# Substitutions in an antibody Fv against a dinitrogenase iron-molybdenum cofactor protein

The target is a dinitrogenase iron-molybdenum cofactor protein from a Clostridiales bacterium, possibly a single domain of it.

Target sequence: MIIAVASMKDQVAQHFGHCESFLLYNTDNSQTKNIPNPGHKPGFLPNFLGDQGVEVIIAGGMGVAAIEIFNSRNIQVITGAQGSALEAALAFSRGELDSTGAACEEHGH

Starting Fv: VH: EVKLVESGGGLVAPGGSLKLSCAASGFDFEYDSMSWVRQTPEKRLEWVAYINHNGNEKYYPDTVKGRFTISRDNAKNTLYLQMSSLKSEDTAIYYCIRHLLPDTYWGQGTTLTVSS VL: DVLMTQTPLSLPVSLGDQASISCRSSQTLLDKDGDIYLEWYLQKPGQSPKLLIYRASNRGSGVPDRFSGSGSGTDFTLKISRVEAEDLGVYYCFQSREDPETFGGGTKLEIK

In silico complex, binder last:
Amino acid sequence: MIIAVASMKDQVAQHFGHCESFLLYNTDNSQTKNIPNPGHKPGFLPNFLGDQGVEVIIAGGMGVAAIEIFNSRNIQVITGAQGSALEAALAFSRGELDSTGAACEEHGH
Amino acid sequence: EVKLVESGGGLVAPGGSLKLSCAASGFDFEYDSMSWVRQTPEKRLEWVAYINHNGNEKYYPDTVKGRFTISRDNAKNTLYLQMSSLKSEDTAIYYCIRHLLPDTYWGQGTTLTVSS
Amino acid sequence: DVLMTQTPLSLPVSLGDQASISCRSSQTLLDKDGDIYLEWYLQKPGQSPKLLIYRASNRGSGVPDRFSGSGSGTDFTLKISRVEAEDLGVYYCFQSREDPETFGGGTKLEIK
């Protein structure tokens, strides 16, 4: 299983779309890889992470449109995470991290 | 250290063809979307081609569509722009662009002059 | 195409002045998740452009805090709180929300 964590300076990013990088954690071999955020165009990131074999994305917050695209690719979304990005991935892999469920909205209209 | 080095510019007659290259180093090229942006003699910046990380999505403005082809070789860390049916309006400095938050990177540019 | 209109075209300043550059887009650059697809670039004389601001208000890597971006929707502003000699050059706004991606016409920051 490959878990991605949206990261800002080794911490869980509080806004998915503004993160600096993605920490990819492979639960099968315990290896990590840091991928600088290649996001440029709207809608790019969910398809990109899917192409990396990501099955779970962890962030502090994420907008509704991004969550819908991830879900359409069968990628599980975990929101409400905080603290170390690596520790969030490890906690999820041990069944110790649950989504708090709220979508992030910068402009609630 | 991120480096983008463009090459292949020169003087070409109208109707001619030229292929630009961009050698990338200091990052995992295969993860990044790339573009070509040109700067005209009037200092206007114009986006001319985009390619995603695996090359399965490519976009062009109407001004170059059908004449320019962007491509990439991820094994060689190289981005390309094949240009054909060149016009005097294509005279510009052509920049290779790595799309990255927060650090979109531009190469140094290579100059194309289309003149009779 | 999204038209990006910058004002002024030329901005003469004295060193230490505050400077303000405007960019207006013909369509909103705000998406429904609240992301704003606007960037600012500085091209110093003899150099390629470099990123200053991404997502309208976030400073790029290594960009001094005297640079700030603001705005949403269609109206955007870049401010320099105290102009230094290294800030001289041409400033461009850029949108990536809609294809084709488009630049503003540029604003030249220069000494009076």
């Amino acid at each position: 299983m490959i878990i991605a964590v949206a990261s800002m300076k080794d911490q869980v990013a509080q806004h998915f779309g503004h993160c600096e990088s993605f920490l990819l954690y492979n639960t099968d071999n315990s290896q990590t890889k840091n991928i600088p955020n290649p996001g440029h165009k709207p809608g790019f990131l969910p398809n990109f992470l899917g192409d990396q074999g990501v099955e779970v994305i962890i962030a502090g917050g994420m907008g509704v449109a991004a969550i819908e695209i991830f879900n359409s690719r069968n990628i599980q979304v975990i929101t409400g995470a905080q603290g170390s990005a690596l520790e969030a991935a490890l906690a999820f892999s041990r069944g110790e991290l649950d989504s708090t469920g709220a979508a992030c909205e910068e402009h609630g209209h | 250290e991120v480096k983008l080095v463009e090459s292949g510019g020169g003087l070409v007659a109208p109707g001619g063809s030229l292929k630009l290259s961009c050698a990338a180093s200091g990052f995992d090229f295969e993860y990044d979307s790339m573009s070509w942006v040109r700067q005209t003699p009037e200092k206007r910046l114009e986006w001319v081609a985009y390619i995603n990380h695996n090359g399965n999505e490519k976009y062009y403005p109407d001004t170059v569509k059908g004449r320019f082809t962007i491509s990439r070789d991820n094994a060689k860390n190289t981005l390309y722009l094949q240009m054909s049916s060149l016009k005097s309006e294509d005279t510009a400095i052509y920049y290779c662009i790595r799309h990255l938050l927060p650090d979109t990177y531009w190469g140094q540019g290579t100059t194309l002059t289309v003149s009779s | 195409d999204v038209l990006m209109t910058q004002t002024p075209l030329s901005l003469p300043v004295s060193l230490g002045d505050q400077a303000s550059i405007s960019c207006r887009s013909s369509q909103t650059l705000l998406d429904k998740d609240g992301d704003i697809y606007l960037e600012w670039y500085l091209q110093k004389p003899g150099q390629s452009p470099k990123l200053l601001i991404y997502r309208a208000s976030n400073r790029g890597s290594g960009v001094p805090d005297r640079f700030s971006g603001s705005g949403s929707g269609t109206d955007f502003t870049l401010k320099i709180s105290r102009v230094e000699a290294e800030d001289l050059g041409v400033y461009y706004c850029f949108q990536s929300r809609e294809d084709p991606e488009t630049f503003g016409g540029g604003t030249k920051l220069e000494i009076k």

The site centres on the loop from N37 to P42. Around it lie strand residues including K33, I35 and P36, a helical face bearing F44, F48, D51 and Q52, a loop carrying H18, and a helix beginning at V64.

Binder residues take the prefix H: for the heavy chain or L: for the light chain, and target residues have none. Numbering is sequential along each chain. All structures and binding outcomes here are predictions, with no affinity measurements behind them. Each step is compared with the parent, the best design so far.

## 1. L:E101->F

Predicted binding is sharply reduced. In the parent, this CDR-L3 glutamate hydrogen-bonds to H40 and forms a salt bridge with K41. Phenylalanine can do neither, which may explain the loss, although the variant cannot be placed reliably on the target. The glutamate stays.

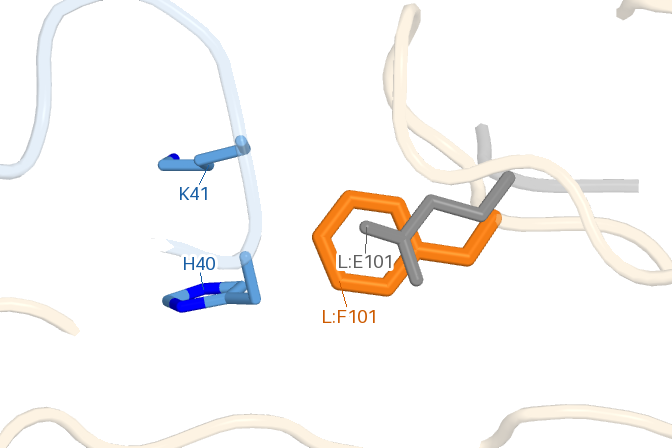
L:E101->F beside H40 and K41, with the old side chain in gray, the new one in orange and target residues in blue. Dashes in these pictures mark polar contacts in a single prediction; the discussion ignores those that don't recur across predictions.

## 2. L:D33->S/L:D35->S

The two serines greatly reduce predicted binding and are dropped. In CDR-L1, L:D33 hydrogen-bonds to the backbone of V64, A65 and A66, where the exposed amides at a helix start suit a carboxylate. L:D35 hydrogen-bonds to H18. Serine is shorter and uncharged, but with no dependable model of the complex and two simultaneous changes, the loss cannot be assigned to either.

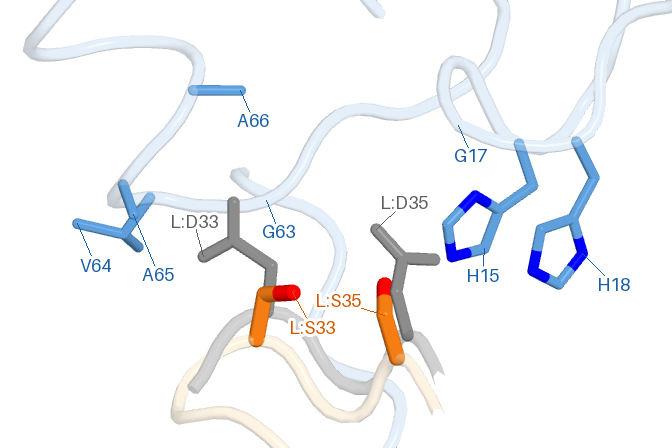
L:D33->S/L:D35->S overlaid on the parent's pose, near H18, V64, A65 and A66.

## 3. L:K32->R/L:R97->M

Predicted binding is improved, and the pair enters the parent. Arginine at L:32 in CDR-L1 keeps the lysine's contact with A65 and adds a salt bridge to E68. L:97 in CDR-L3 only grazes P42 before and after, while L:Y37 gains contact with K41. The salt bridge is a plausible contributor, though this step does not separate the substitutions.

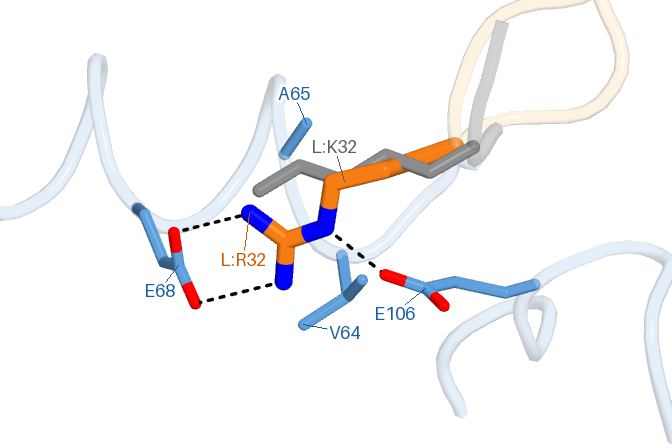
L:K32->R with V64, A65 and E68.

## 4. H:Y50->S

This substitution leaves predicted binding much reduced. The CDR-H2 tyrosine rests against H40 and K41, whereas serine makes no lasting contact. The hydrogen bond from H:H53 also moves from D51 to Q52, and H:Y31 leaves F48, suggesting that the ring helps seat the wider interface. Tyrosine is retained.

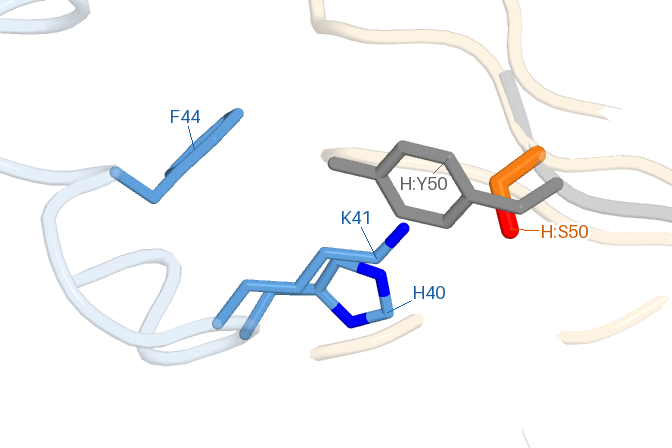
H:Y50->S with H40, K41 and F44.

## 5. H:H99->F

Predicted binding is reduced, so the parent stands. Phenylalanine at this CDR-H3 position still lies against H40 but cannot reproduce the histidine's hydrogen bond to it, and H:L101 loses contact with H18. A polar ring appears to be the better partner for H40.

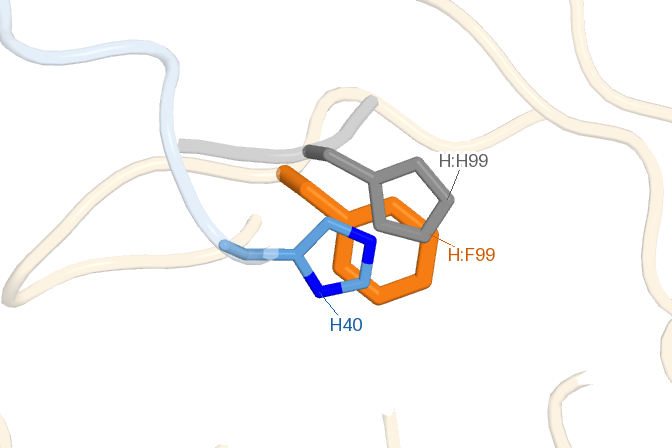
H:H99->F next to H40.

## 6. L:D35->F

With phenylalanine here, predicted binding is strongly reduced. The aspartate's hydrogen bond to H18 is no longer possible, and no trustworthy binding mode emerges. A large side chain with no polar group probably fits poorly beside this histidine loop. Aspartate stays.

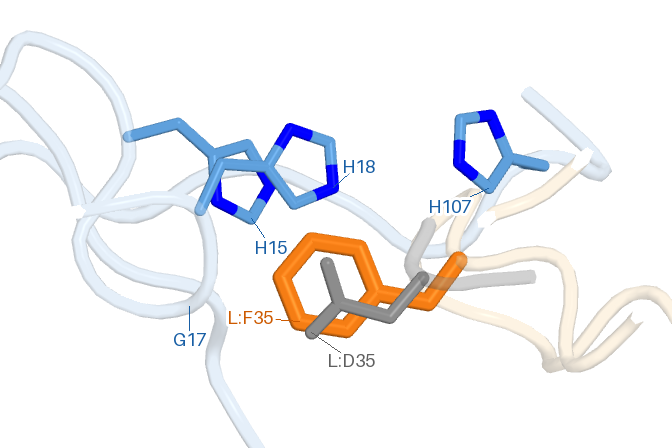
L:D35->F overlaid on the parent's pose, near H15, G17 and H18.

## 7. H:D32->F

Predicted binding is improved. The CDR-H1 aspartate hardly reaches P38, while phenylalanine lies against both P36 and P38. Proline rings offer a nonpolar surface that pairs well with aromatics, which likely explains the gain. It comes despite some rearrangement: H:Y50 replaces H:H99 as a hydrogen-bond partner of H40, H:Y31 leaves Q52, and H:L100 leaves P36. H:F32 is carried forward.

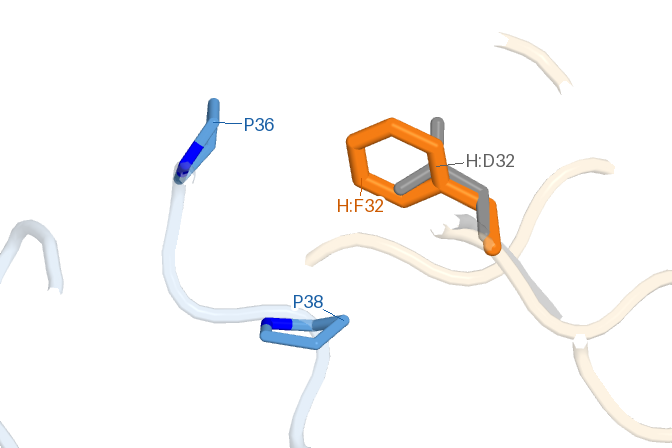
H:D32->F with P36 and P38.

## 8. H:Y50->W/L:S96->D

Together these substitutions severely reduce predicted binding, and neither is kept. In the parent, H:Y50 hydrogen-bonds to H40 and touches K41, while L:S96 in CDR-L3 bonds to the H40 backbone. Added bulk or added charge could disturb this closely surrounded loop, but the variant's placement is too uncertain to tell.

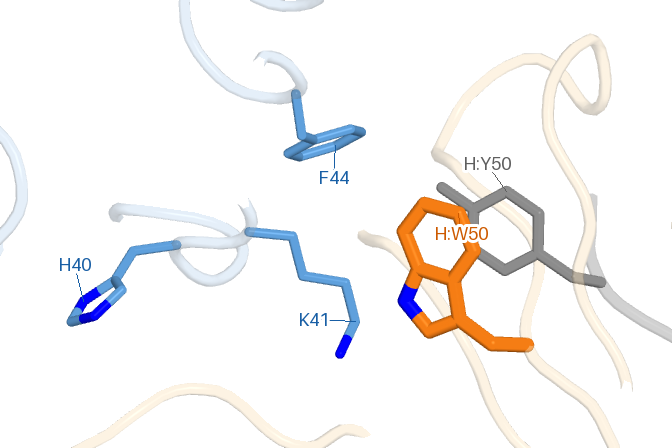
H:Y50->W with H40, K41 and F44.

## 9. H:S33->Q

Predicted binding is reduced. The small CDR-H1 serine only brushes H40 and F44, whereas glutamine meets F44 and hydrogen-bonds to the P38 backbone. H40 gains hydrogen bonds with H:H99 and L:E101 but loses H:Y50, and H:H53 sits less closely against D51. Unsettling these neighbours may cost more than the new bonds return, and serine remains.

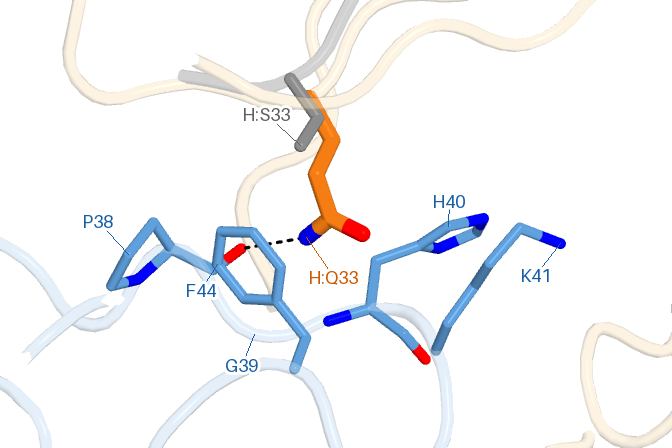
H:S33->Q among P38, H40 and F44.

## 10. H:F32->Y/L:R32->K

The pair reduces predicted binding and is set aside. Tyrosine at H:32 holds P38 but loses P36. Lysine at L:32 gives up the E68 salt bridge and only skims A65. Both changes are chemically conservative, yet each removes an interaction, so either could be responsible.

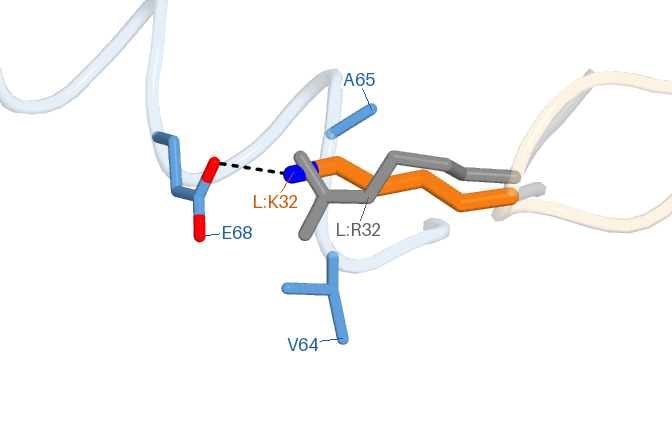
L:R32->K with V64, A65 and E68.

## 11. L:Y37->N

Predicted binding is reduced by a wide margin. This CDR-L1 tyrosine spans H40, K41 and P42, a stretch that asparagine is probably too small to cover. The variant yields no credible bound arrangement, and the parent keeps its tyrosine.

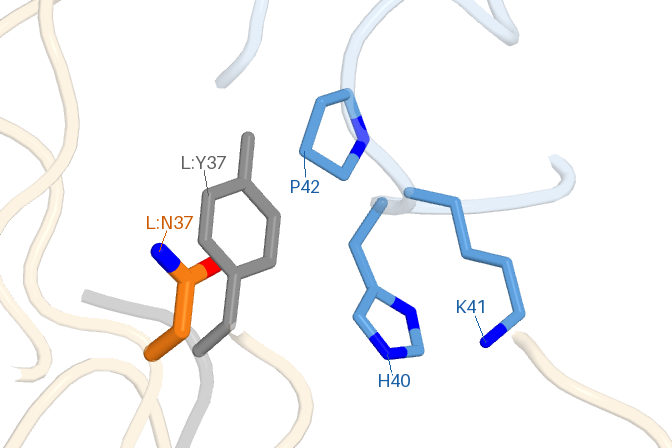
L:Y37->N with H40, K41 and P42.

## 12. H:P102->R

Arginine improves predicted binding and joins the parent. The CDR-H3 proline has no consistent contact with the target, whereas arginine lies against E20, though without a salt bridge. The contacts that H:Y31, H:H99 and H:L100 lose in step 7 return, while H:Y50 loses its hydrogen bond to H40 and L:R55 leaves H18. The gain may reflect greater reach, release of proline's backbone constraint, or both.

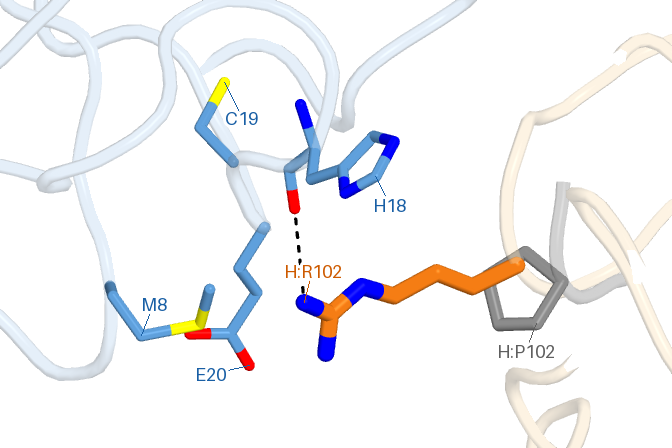
H:P102->R near M8, H18, C19 and E20.

## 13. H:H53->Y

Predicted binding is essentially unchanged. Like the CDR-H2 histidine, tyrosine contacts F48 and hydrogen-bonds to D51. It also reaches F44, but H:N54 loses its bond to D51, so the effects may cancel. The parent keeps histidine.

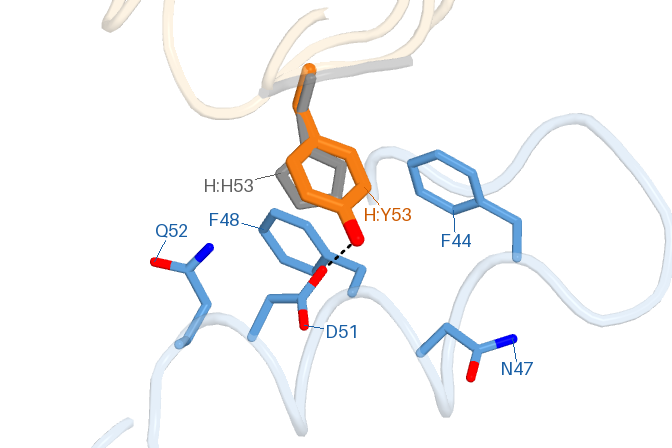
H:H53->Y with F44, F48 and D51.

## 14. H:N54->R

This substitution leaves predicted binding about unchanged and is not adopted. The CDR-H2 asparagine's hydrogen bond to D51 becomes a salt bridge. The cost of desolvating and ordering a long, charged side chain may offset the added attraction.

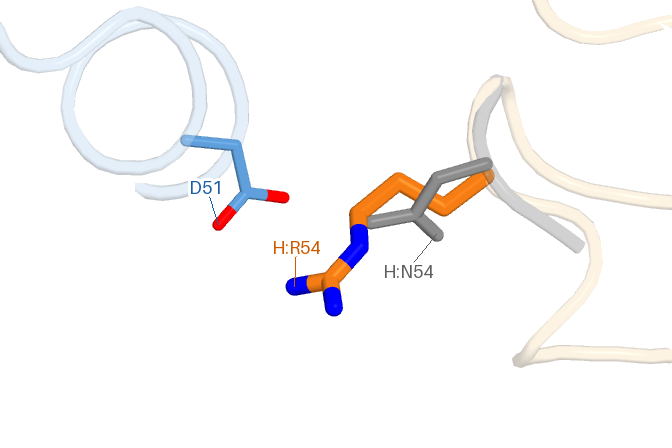
H:N54->R next to D51.

## 15. H:Y31->L/L:D35->Y

Predicted binding is reduced, and the parent stands. Leucine at H:31 in CDR-H1 keeps I35 but loses the tyrosine's hydrogen bond to K33 and its contacts with F48 and Q52. Tyrosine at L:35 trades the H18 hydrogen bond for one to the G17 backbone and lies against both residues, which L:R55 now also engages. Its hydroxyl may explain why this variant suffers less than the phenylalanine of step 6, though the parents differ. Neither substitution's share is isolated.

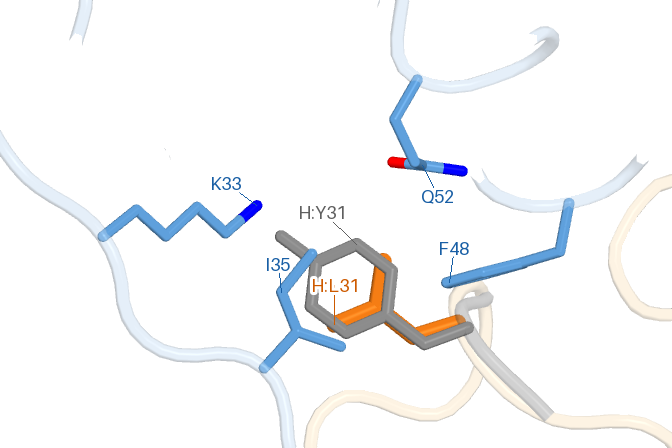
H:Y31->L with K33, I35, F48 and Q52.

## 16. H:R102->W

With tryptophan, predicted binding is effectively unchanged. It contacts E20 as arginine does and adds a hydrogen bond to that residue's backbone, while H:L100 loses N37. This suggests that the benefit in step 12 does not require a positive charge. Arginine stays.

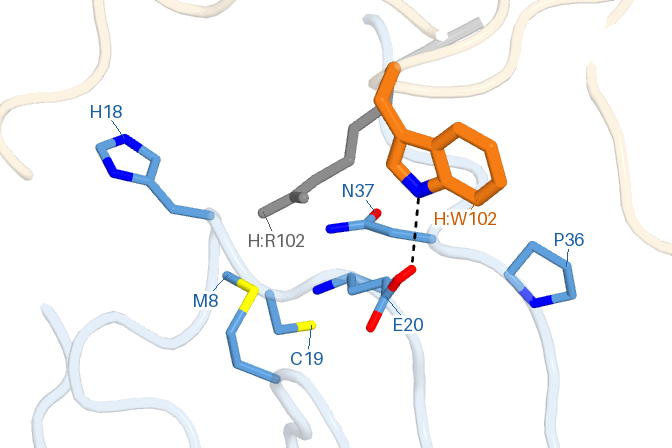
H:R102->W near H18, E20, P36 and N37.

## 17. L:D35->R/L:Y37->S

Predicted binding is greatly reduced. Arginine at L:35 abandons H18 for P42 and the H40 backbone, while serine at L:37 retains only a faint touch on P42. L:F94, L:S96 and L:E101 all lose interactions with H40. The result is consistent with step 11, although both substitutions may contribute. Neither is kept.

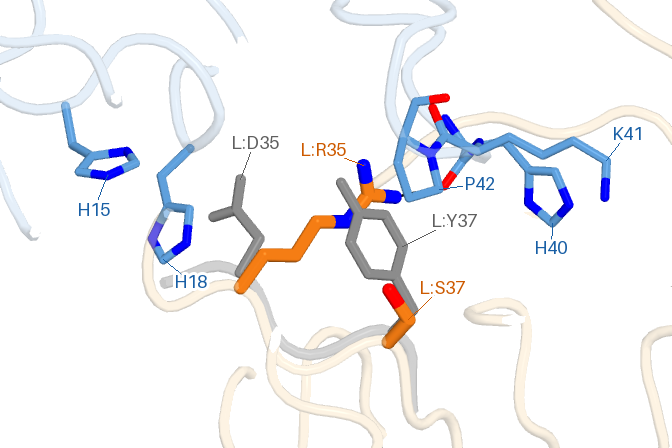
L:D35->R/L:Y37->S with H18, H40, K41 and P42.

## 18. L:D33->K/L:E101->Q

Replacing both acids sharply reduces predicted binding. Lysine at L:33 touches A66 but cannot accept hydrogen bonds from the helix backbone. Glutamine at L:101 holds neither H40 nor K41. The L:R32 salt bridge to E68 and the H:H99 bond to H40 also disappear. Both carboxylates plausibly matter, though their effects are not separated here, and the parent is retained.

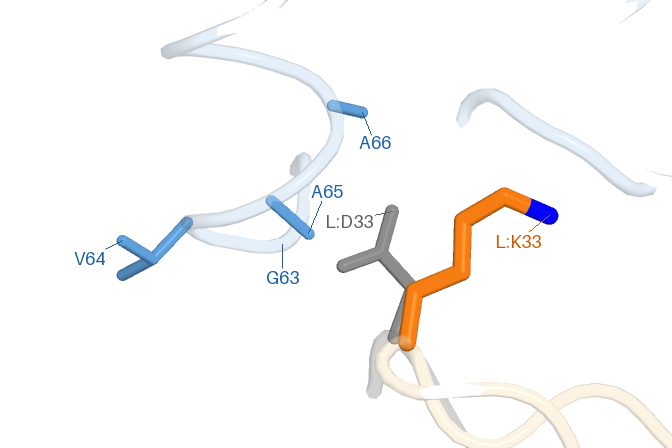
L:D33->K with G63, V64, A65 and A66.

## The final design and what the target favors

The best design is the parent from step 12, carrying H:D32->F/H:P102->R/L:K32->R/L:R97->M. Its predicted binding is greatly improved over the start, and its interface is modelled with confidence.

Final Fv: VH: EVKLVESGGGLVAPGGSLKLSCAASGFDFEYFSMSWVRQTPEKRLEWVAYINHNGNEKYYPDTVKGRFTISRDNAKNTLYLQMSSLKSEDTAIYYCIRHLLRDTYWGQGTTLTVSS VL: DVLMTQTPLSLPVSLGDQASISCRSSQTLLDRDGDIYLEWYLQKPGQSPKLLIYRASNRGSGVPDRFSGSGSGTDFTLKISRVEAEDLGVYYCFQSMEDPETFGGGTKLEIK

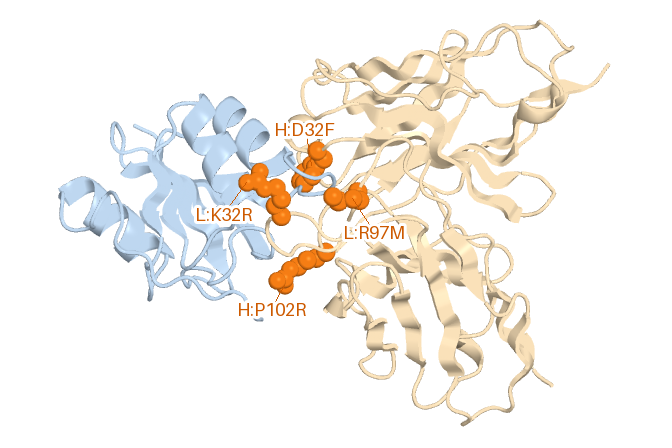
The final complex, with the target in pale blue, the binder in pale orange and side chains that differ from the start as orange spheres.

The predictions favor a binder that surrounds H40, K41 and P42 with aromatic and polar groups. H:Y50 and L:Y37 supply broad rings, H:H99 and L:S96 supply hydrogen bonds, and L:D99 and L:E101 pair with K41. Nearby, they favor aspartate at L:33 against the start of the V64 helix and aspartate at L:35 beside H18.

Around that core, the preferred side chains are phenylalanine at H:32 over P36 and P38, and a large residue, arginine or tryptophan, at H:102 against E20. Arginine at L:32 facing E68 and tyrosine at H:31 facing K33 and F48 also appear useful, though the evidence comes only from paired substitutions. Near D51 there is latitude, with histidine or tyrosine at H:53 and asparagine or arginine at H:54 giving similar predicted binding.

The predictions argue against shrinking the core tyrosines, putting phenylalanine in place of the polar partners of H18 and H40, removing the light chain's interface acids, or enlarging H:S33 to glutamine. New contacts seem most useful where the parent makes little contact and the hold on the central loop is preserved.